# Substitutions in a minibinder against an Hpt domain-containing protein

The target was an Hpt domain-containing protein from Maridesulfovibrio sp.

Target sequence: MPVFSRIKVTVEPEIYELVPVFMESLSSELAIMANCAEDRDYELMREMLHSSKGAALTFGFTVYAAELEVLHQHTLDRAEDEIRIVLIKLRKLLDNCVFIPAS

Starting binder: DNYNFFEFILKNLKDKKDARELRRFLKEFWDRVAYLLKKKKGKGKGKKKIKREDIEKLKEDFEEFKEKMLKKVQ

Here is the predicted structure of the unmutated complex.
């Protein structure tokens, strides 16, 4: 973490205490999507990413939501290598973010 | 607690029913959160504060759902 810059995410203060729950849910959905990629089950992958995208937008994690849009397009193109690349980026975003409550 | 939830997901990802149940719960859960934020920013009699009770209920519902899903592993 100290070697890489953290992604600062500004979140509504009223839901800030839900950040641990939010992060747990994203991690779970990402794990399922990774297995979907191995099984080439792109339909289930798209179902999972839609849930993750909604939550990410609610918490202001817009860079994560943007990568989920890229993932969505790659599942439509069945672009296996590109899917793997985006899944790695998503994991890195989760591992390198910090949430700050808005003033 | 993240270990238990991840262990469940890793052991049961082949069951699409469970993955879809998780997705359905999370979609509805986050829609509730988004709705609370929307009502906070509403105008007139539609404006409501987000109460401590609302947040505690959300946390309880999430933990209850995790327990339900973890029991399916047993």
């Amino acid at each position: 973490m100290p070697v890489f810059s953290r992604i600062k995410v500004t979140v509504e203060p009223e839901i800030y205490e839900l950040v641990p729950v939010f992060m747990e849910s994203l991690s779970s959905e990402l794990a399922i999507m990774a297995n979907c990629a191995e099984d080439r089950d792109y339909e289930l992958m798209r179902e999972m990413l839609h849930s993750s995208k909604g939550a990410a937008l609610t918490f202001g994690f817009t860079v994560y939501a943007a990568e989920l849009e890229v993932l969505h397009q790659h599942t439509l193109d069945r672009a296996e290598d590109e899917i793997r690349i985006v899944l790695i980026k998503l994991r890195k975003l989760l591992d390198n973010c910090v949430f700050i409550p808005a003033s | 607690d993240n270990y238990n939830f991840f262990e469940f997901i890793l052991k049961n990802l082949k069951d699409k029913k469970d993955a879809r149940e998780l997705r359905r719960f999370l979609k509805e859960f986050w829609d509730r959160v988004a709705y609370l934020l929307k009502k906070k920013k509403g105008k007139g009699k539609g404006k409501k504060k987000i109460k401590r009770e609302d947040i505690e209920k959300l946390k309880e519902d999430f933990e209850e759902f995790k327990e339900k899903m973890l029991k399916k592993v047993q």

All structures and outcomes described here were computed, and none was confirmed by experiment.

## Round 1: A19K/R23Y/E56D/K66R

Introduced into the starting binder, the first template, A19K/R23Y/E56D/K66R impaired predicted binding. In binder helix 2, position 19 lost its packing against target Ile32, and Tyr23 kept target Met48 but not Glu47. In helix 3, Asp56 avoided the like charge of target Glu17, while Arg66 retained the salt bridge to target Glu24 without the packing. Lost packing may have outweighed the relief of repulsion, and the template was kept.

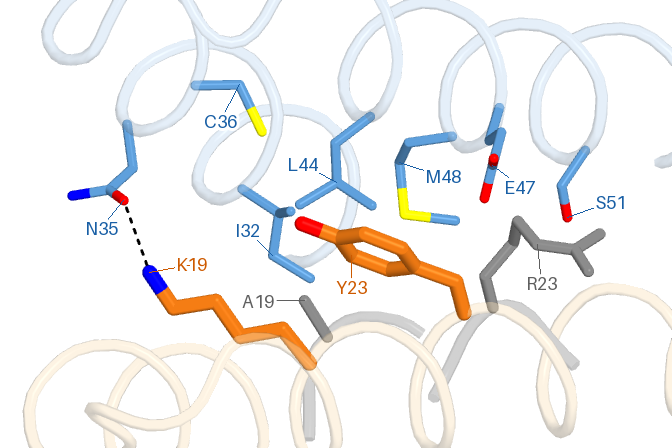
R23Y and A19K, with old side chains in gray, new ones in orange, and target residues including Ile32, Glu47 and Met48 in blue. Each close-up shows one of several predicted models, with close polar atoms joined by dashes; the text goes by what most predictions agree on, which may be fewer bonds.

## Round 2: F6L/L10G

Between the template and F6L/L10G, the variant was by far the better predicted binder, and it became the template. In helix 1, Phe6 had rested on target Ser27 and Ser28; Leu6 lay against target Glu24 and Ser28, with a backbone hydrogen bond to Glu24. Gly10 grazed the target where leucine had made no stable contact, and binder Lys11 gained target Ala31 and Asn35. The smaller residues probably let the helix settle closer, although their contributions could not be separated.

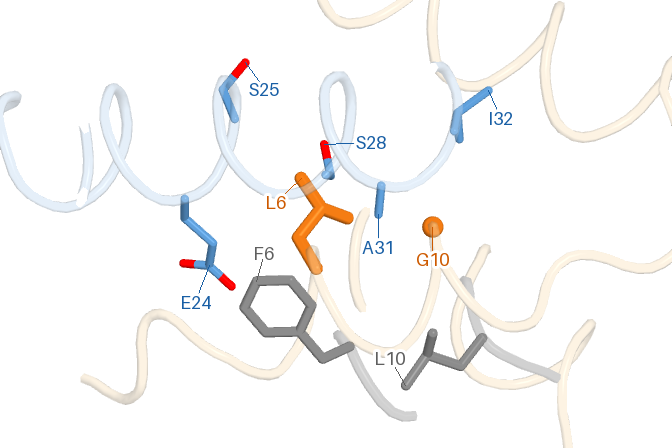
F6L/L10G near target Glu24, Ser28 and Ile32, with the old binder laid onto the new pose.

## Round 3: L26G/K59R

Predicted affinity following L26G/K59R was lower, and the pair was dropped. Leu26 in helix 2 had covered target Ser25 and Glu29, whereas glycine only skimmed target Ser51. Arg59 in helix 3 kept the salt bridge to target Glu17 and hydrogen-bonded to its backbone, but lost target Leu18. Both substitutions gave up packing, and glycine may also have loosened the helix.

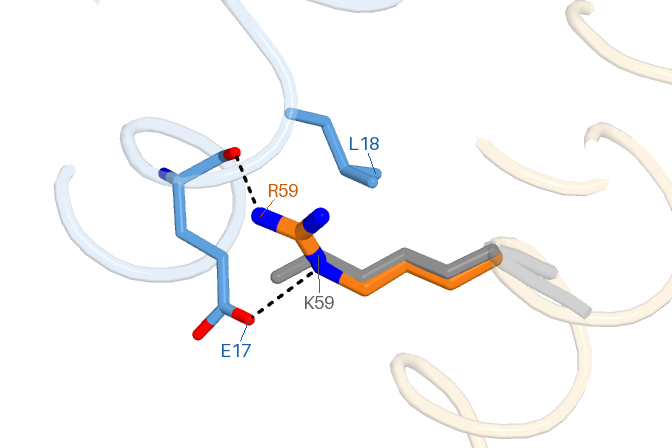
K59R beside target Glu17 and Leu18.

## Round 4: E7D/R20S/L58N

In the predictions, E7D/R20S/L58N appeared to compromise binding severely, so the template stood. Asp7 preserved the salt bridge to target Arg91. Ser20 in helix 2, however, lost arginine's salt bridge to target Glu47 and most of its contact with Leu44, while Asn58 in helix 3 lost a faint contact with target Leu18. The missing charge pair, or a polar residue disturbing the binder's own packing, could have been responsible.

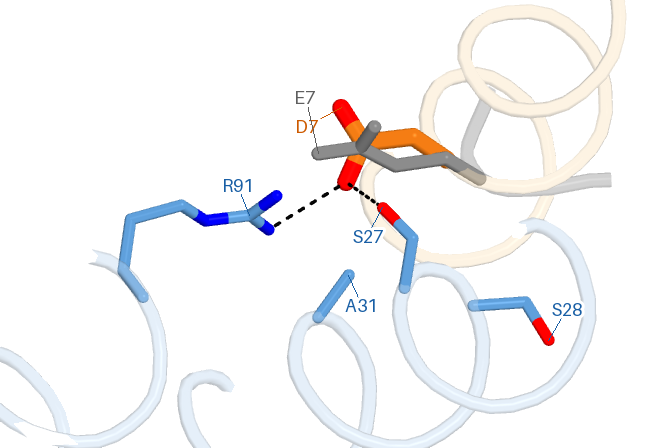
E7D with target Ser27 and Arg91.

## Round 5: A19K/W30F/K48R

With A19K/W30F/K48R, binding was expected to improve, and this variant became the template. Phe30 in helix 2 occupied the same patch as tryptophan, formed by target Val21, Phe22, Ser25, Ala55 and Phe59, without the hydrogen bond to Ser25. Binder Val33 gained target Phe59, Lys19 reached target Leu44 as well as Ile32, and loop position 48 stayed out of contact. The hydrogen bond thus seemed dispensable on this largely nonpolar patch.

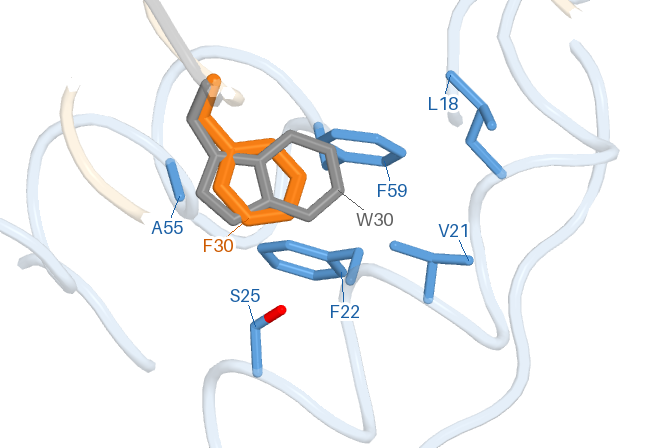
W30F among target Val21, Phe22, Ser25, Ala55 and Phe59.

## Round 6: F30E/A34V/L37V

Set against the template, F30E/A34V/L37V was inferior in predicted binding and was discarded. Glu30 left the nonpolar patch, apart from target Ala55, to meet target Gly54 and hydrogen-bond to Thr58, plausibly because burying a carboxylate is costly. Further along helix 2, Val34 made firmer contact with target Thr58, while Val37 kept target Ile15 but lost Glu12.

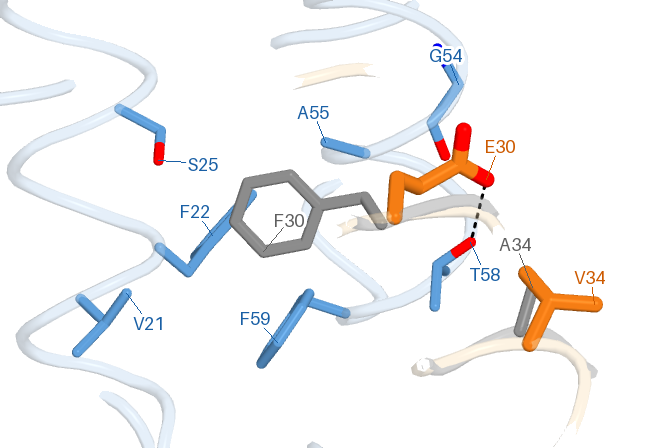
F30E and A34V near target Phe22, Ala55 and Thr58.

## Round 7: K19N/F30L/A34G

Swapped into the template, K19N/F30L/A34G greatly impaired modelled binding and was not retained. Leu30, although hydrophobic, also shifted to target Gly54, Ala55 and Thr58, suggesting that the patch needed the shape of an aromatic ring. Asn19 lost target Leu44 and Gly34 lost a light contact with target Thr58, so position 30 was not the only possible cause.

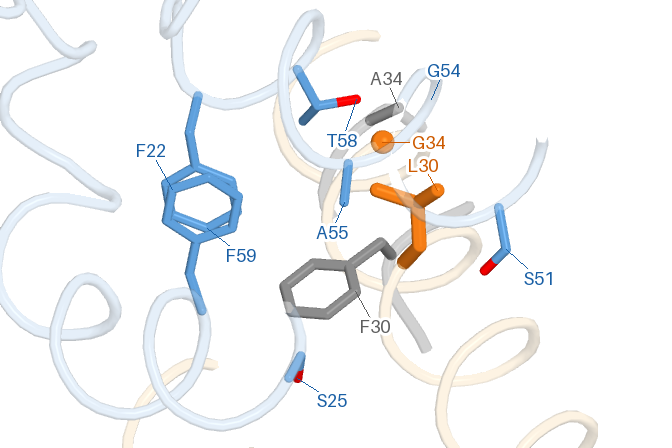
F30L and A34G near target Phe22, Ala55 and Thr58.

## Round 8: A34L/K40Y/F62A

Neither the template nor A34L/K40Y/F62A was clearly the better predicted binder, so the template remained. Leu34 leaned on target Thr58, Tyr40 gave up lysine's salt bridge to target Glu14, and Ala62 in helix 3 still reached target Val21. Either the gains and losses cancelled, or these side chains contributed little.

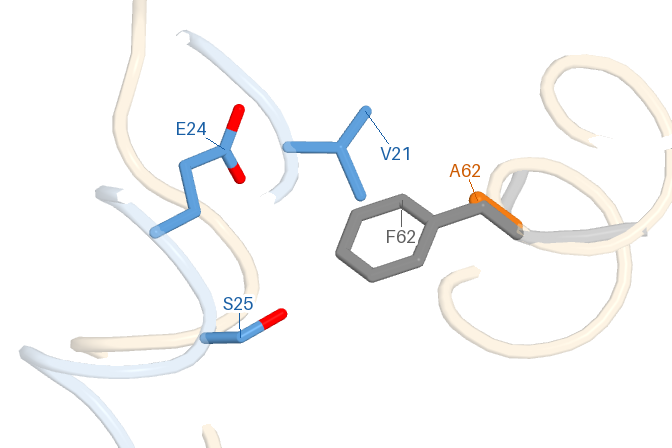
F62A facing target Val21, Glu24 and Ser25.

## Round 9: D1N/K27E

Computed affinity after D1N/K27E was essentially unchanged, and the pair was not adopted. The binder's first residue made no lasting target contact in either form. Lys27 in helix 2 had rested on target Ser51, whereas glutamate only brushed target His50 and Ser51. Tolerance of this reversal suggested that the charge mattered little.

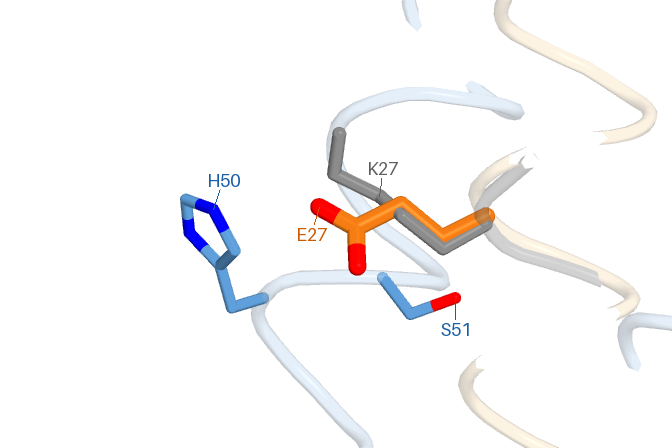
K27E beside target His50 and Ser51.

## Round 10: E7M/K11L/K27Q/F29L

E7M/K11L/K27Q/F29L appeared neutral for predicted binding, leaving the template in place. Met7 kept target Ser27 but lost the salt bridge to Arg91. Leu11 preserved both the packing against target Ala31 and the backbone hydrogen bond to Asn35. Gln27 and Leu29 loosened contacts with target Ser51 and Val21, respectively. None of the weakened interactions seemed essential.

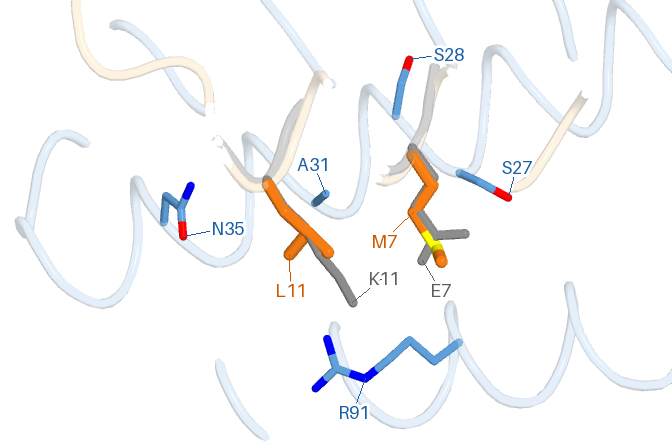
E7M and K11L with target Ser27, Ala31, Asn35 and Arg91.

## Round 11: N4T/F5E/K11M/K40A

Making N4T/F5E/K11M/K40A was predicted to improve binding, and the variant became the template. Thr4, in the loop before helix 1, packed against target Glu24, which asparagine had only grazed, and binder Leu6 gained a backbone hydrogen bond to target Ser28. Position 5 remained marginal. Met11 kept target Ala31 without the bond to Asn35, and Ala40 lost the salt bridge to target Glu14. Better seating of the binder's N-terminal end may have outweighed these losses.

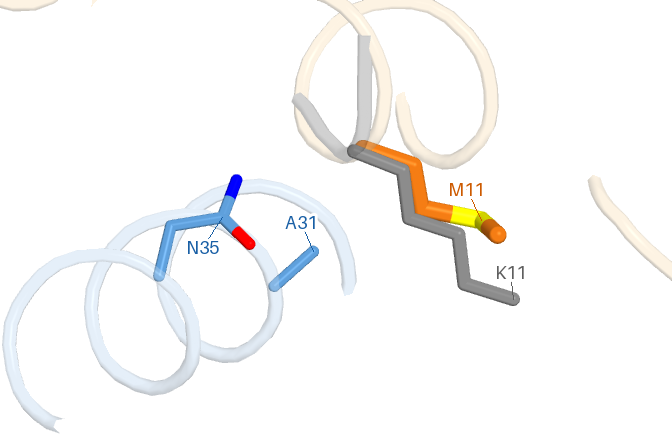
K11M beside target Ala31 and Asn35.

## Round 12: E7I/K16Y/F30Y/L37Y

Compared with the template, E7I/K16Y/F30Y/L37Y was far inferior in predicted binding and was rejected. The variant could not be placed reliably on the target, so no new contacts could explain the result. In the template, Glu7 and Lys16 had formed salt bridges with target Arg91 and Asp41, which the uncharged replacements could not make. Phe30 had occupied the nonpolar patch, and Leu37 had met target Glu12 and Ile15.

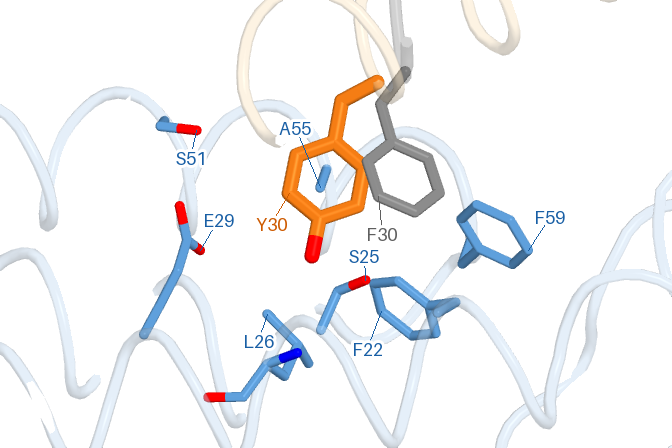
F30Y with target Phe22, Ser25, Ala55 and Phe59.

## Round 13: G10N/R23K/F29W/E56Y

Placed in the template, G10N/R23K/F29W/E56Y sharply weakened predicted binding and was set aside. Asn10 hydrogen-bonded to target Ser28 and met Ile32, Lys23 paired with target Glu47, Trp29 added target Leu18, and Tyr56 removed a like charge near target Glu17. Yet the salt bridges to target Arg91 and Asp41 disappeared, as did binder Met11's contact with target Ala31. Added bulk at position 10 may have displaced helix 1, although this was not tested alone.

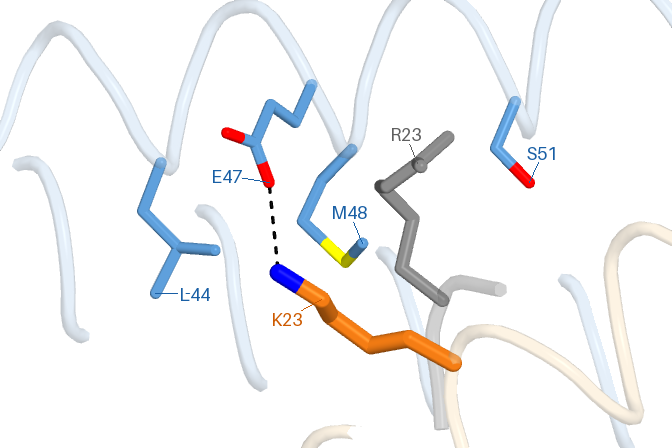
R23K beside target Glu47 and Met48.

## Round 14: G10A/L22V

Of the template and G10A/L22V, neither was predicted to bind appreciably better, and the template was kept. Ala10 turned glycine's light contacts with target Ser28 and Ile32 into packing, and Val22 in helix 2 still reached Ile32. Binder Met11 and Arg20 lost target Ala31 and Leu44, respectively, perhaps offsetting the gain.

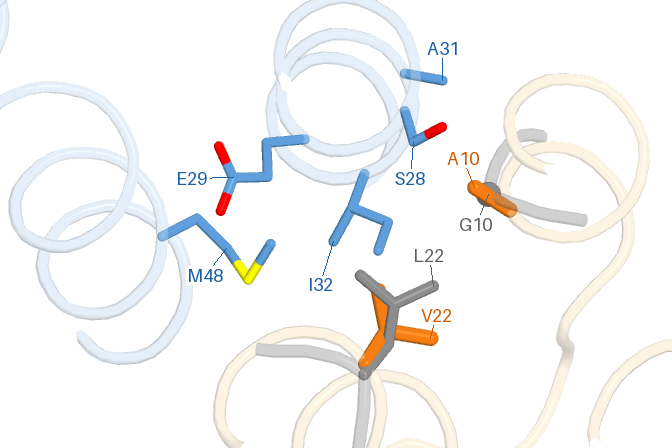
G10A/L22V around target Ser28 and Ile32.

## Round 15: E5L/G10A/R23M/E28D

Modelled affinity following E5L/G10A/R23M/E28D stayed about the same, and nothing was carried forward. Ala10 behaved as before, position 5 still only skimmed target Glu24, and binder position 28 remained out of contact. Met23 kept arginine's packing against target Glu47 and Met48 and added Ser51, suggesting that a long, flexible side chain could serve there without a charge.

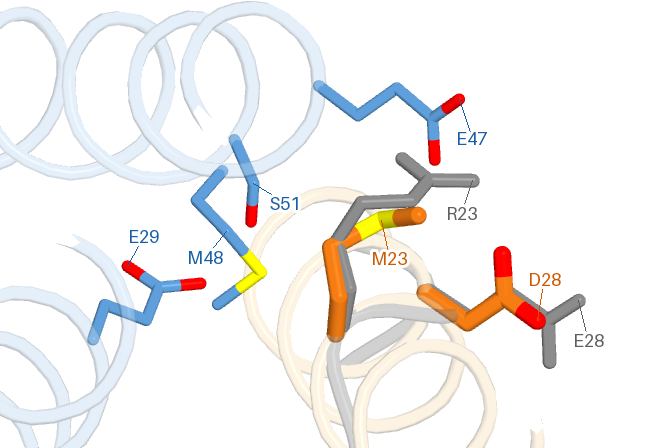
R23M and E28D, shown with target Glu47, Met48 and Ser51.

## Round 16: T4S/G10A

By the predictions, T4S/G10A appeared neutral, and the template stood. Ser4 maintained threonine's contact with target Glu24, so the methyl group seemed unnecessary. Ala10 again gained target Ser28 and Ile32 while binder Met11 lost target Ala31, apparently an even exchange.

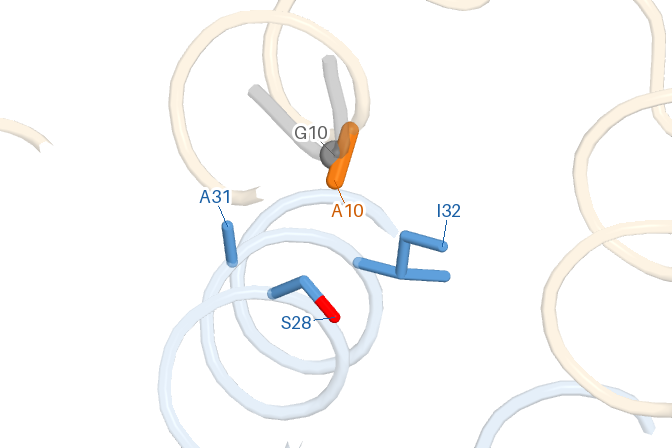
G10A facing target Ser28, Ala31 and Ile32.

## Round 17: L6F/E7Q/R23W/F62A

With L6F/E7Q/R23W/F62A, binding was expected to suffer, and the variant was dropped. Phe6 still lay against target Glu24 and Ser28 but lost both backbone hydrogen bonds. Gln7 lost the salt bridge to target Arg91, while Ala62 lost target Glu24 and scarcely reached Val21. Trp23 retained its packing and bonded to the backbone of target Glu47. Because F62A and loss of that salt bridge had each occurred in neutral variants, Phe6 was a plausible but unproven cause.

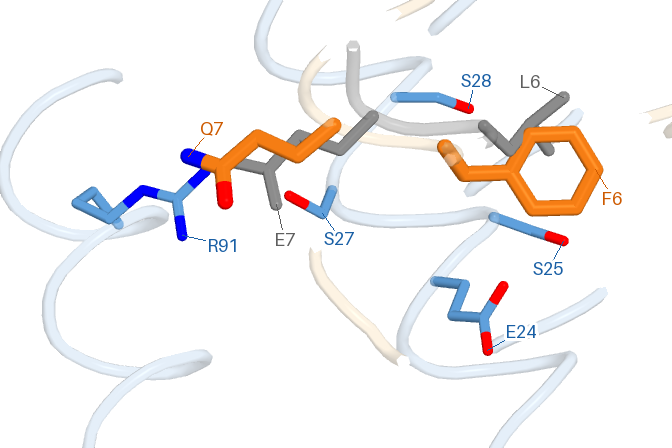
E7Q and L6F near target Glu24, Ser28 and Arg91.

## Round 18: F29Y/F30R/A34V

Against the template, F29Y/F30R/A34V proved far inferior in computed binding and was not kept. Tyr29 retained target Val21 and Val34 pressed on target Thr58, but Arg30 reached only target Gly54 and Ala55. As with glutamate and leucine at position 30, most of the nonpolar patch was vacated and binder Val33 lost target Leu18, which pointed to a shared cause.

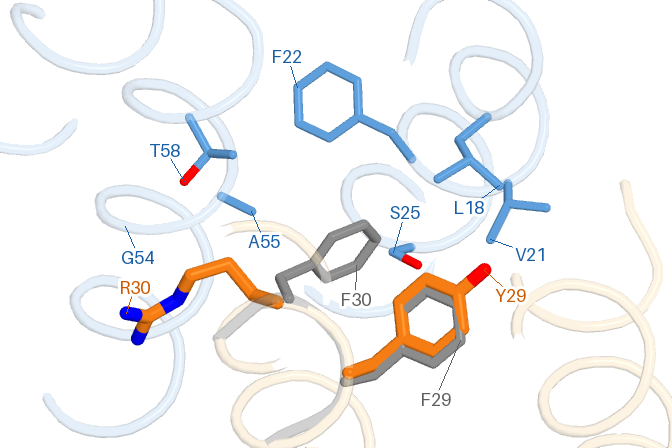
F30R and F29Y near target Val21, Phe22, Gly54 and Ala55.

## The final design and what the target favored

The best design was the template from round 11, carrying N4T/F5E/F6L/L10G/K11M/A19K/W30F/K40A/K48R. It was predicted to bind far better than the starting binder, with a confidently modelled interface.

Final binder: DNYTELEFIGMNLKDKKDKRELRRFLKEFFDRVAYLLKKAKGKGKGKRKIKREDIEKLKEDFEEFKEKMLKKVQ

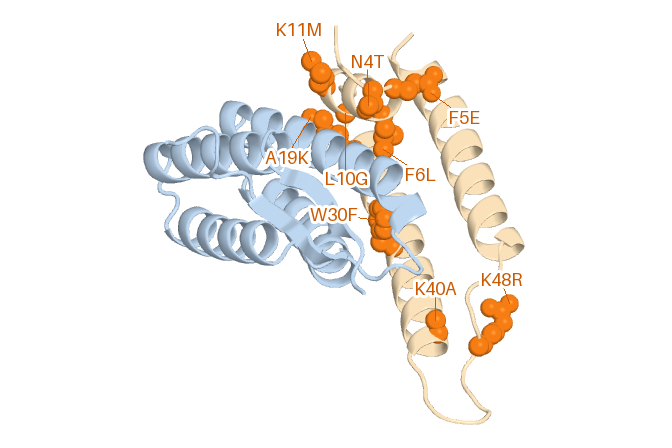
The final complex, with the target in pale blue, the binder in pale orange and side chains that differ from the start as orange spheres.

Since substitutions always came in groups, preferences at single positions remained inferences. The predictions favored phenylalanine at binder position 30, against target Val21, Phe22, Ser25, Ala55 and Phe59, flanked by the binder's nonpolar Leu26, Val33 and Leu37. In helix 1 they favored Leu6 against target Glu24 and Ser28, together with glycine or alanine at position 10. Around this core, basic residues met the target's acidic ones: binder Lys16 and Arg20 paired with target Asp41 and Glu47, binder Arg52 and Lys59 with target Glu17, and binder Lys66 with target Glu24. Charges at binder positions 7, 23, 27 and 40 appeared dispensable.

The predictions disfavored variants with a charged residue, leucine or tyrosine at position 30, with phenylalanine at 6 or a residue larger than alanine at 10, or with Arg20 or Leu26 cut short. New local contacts did not appear to compensate when the aromatic patch was vacated or helix 1 lost its close fit.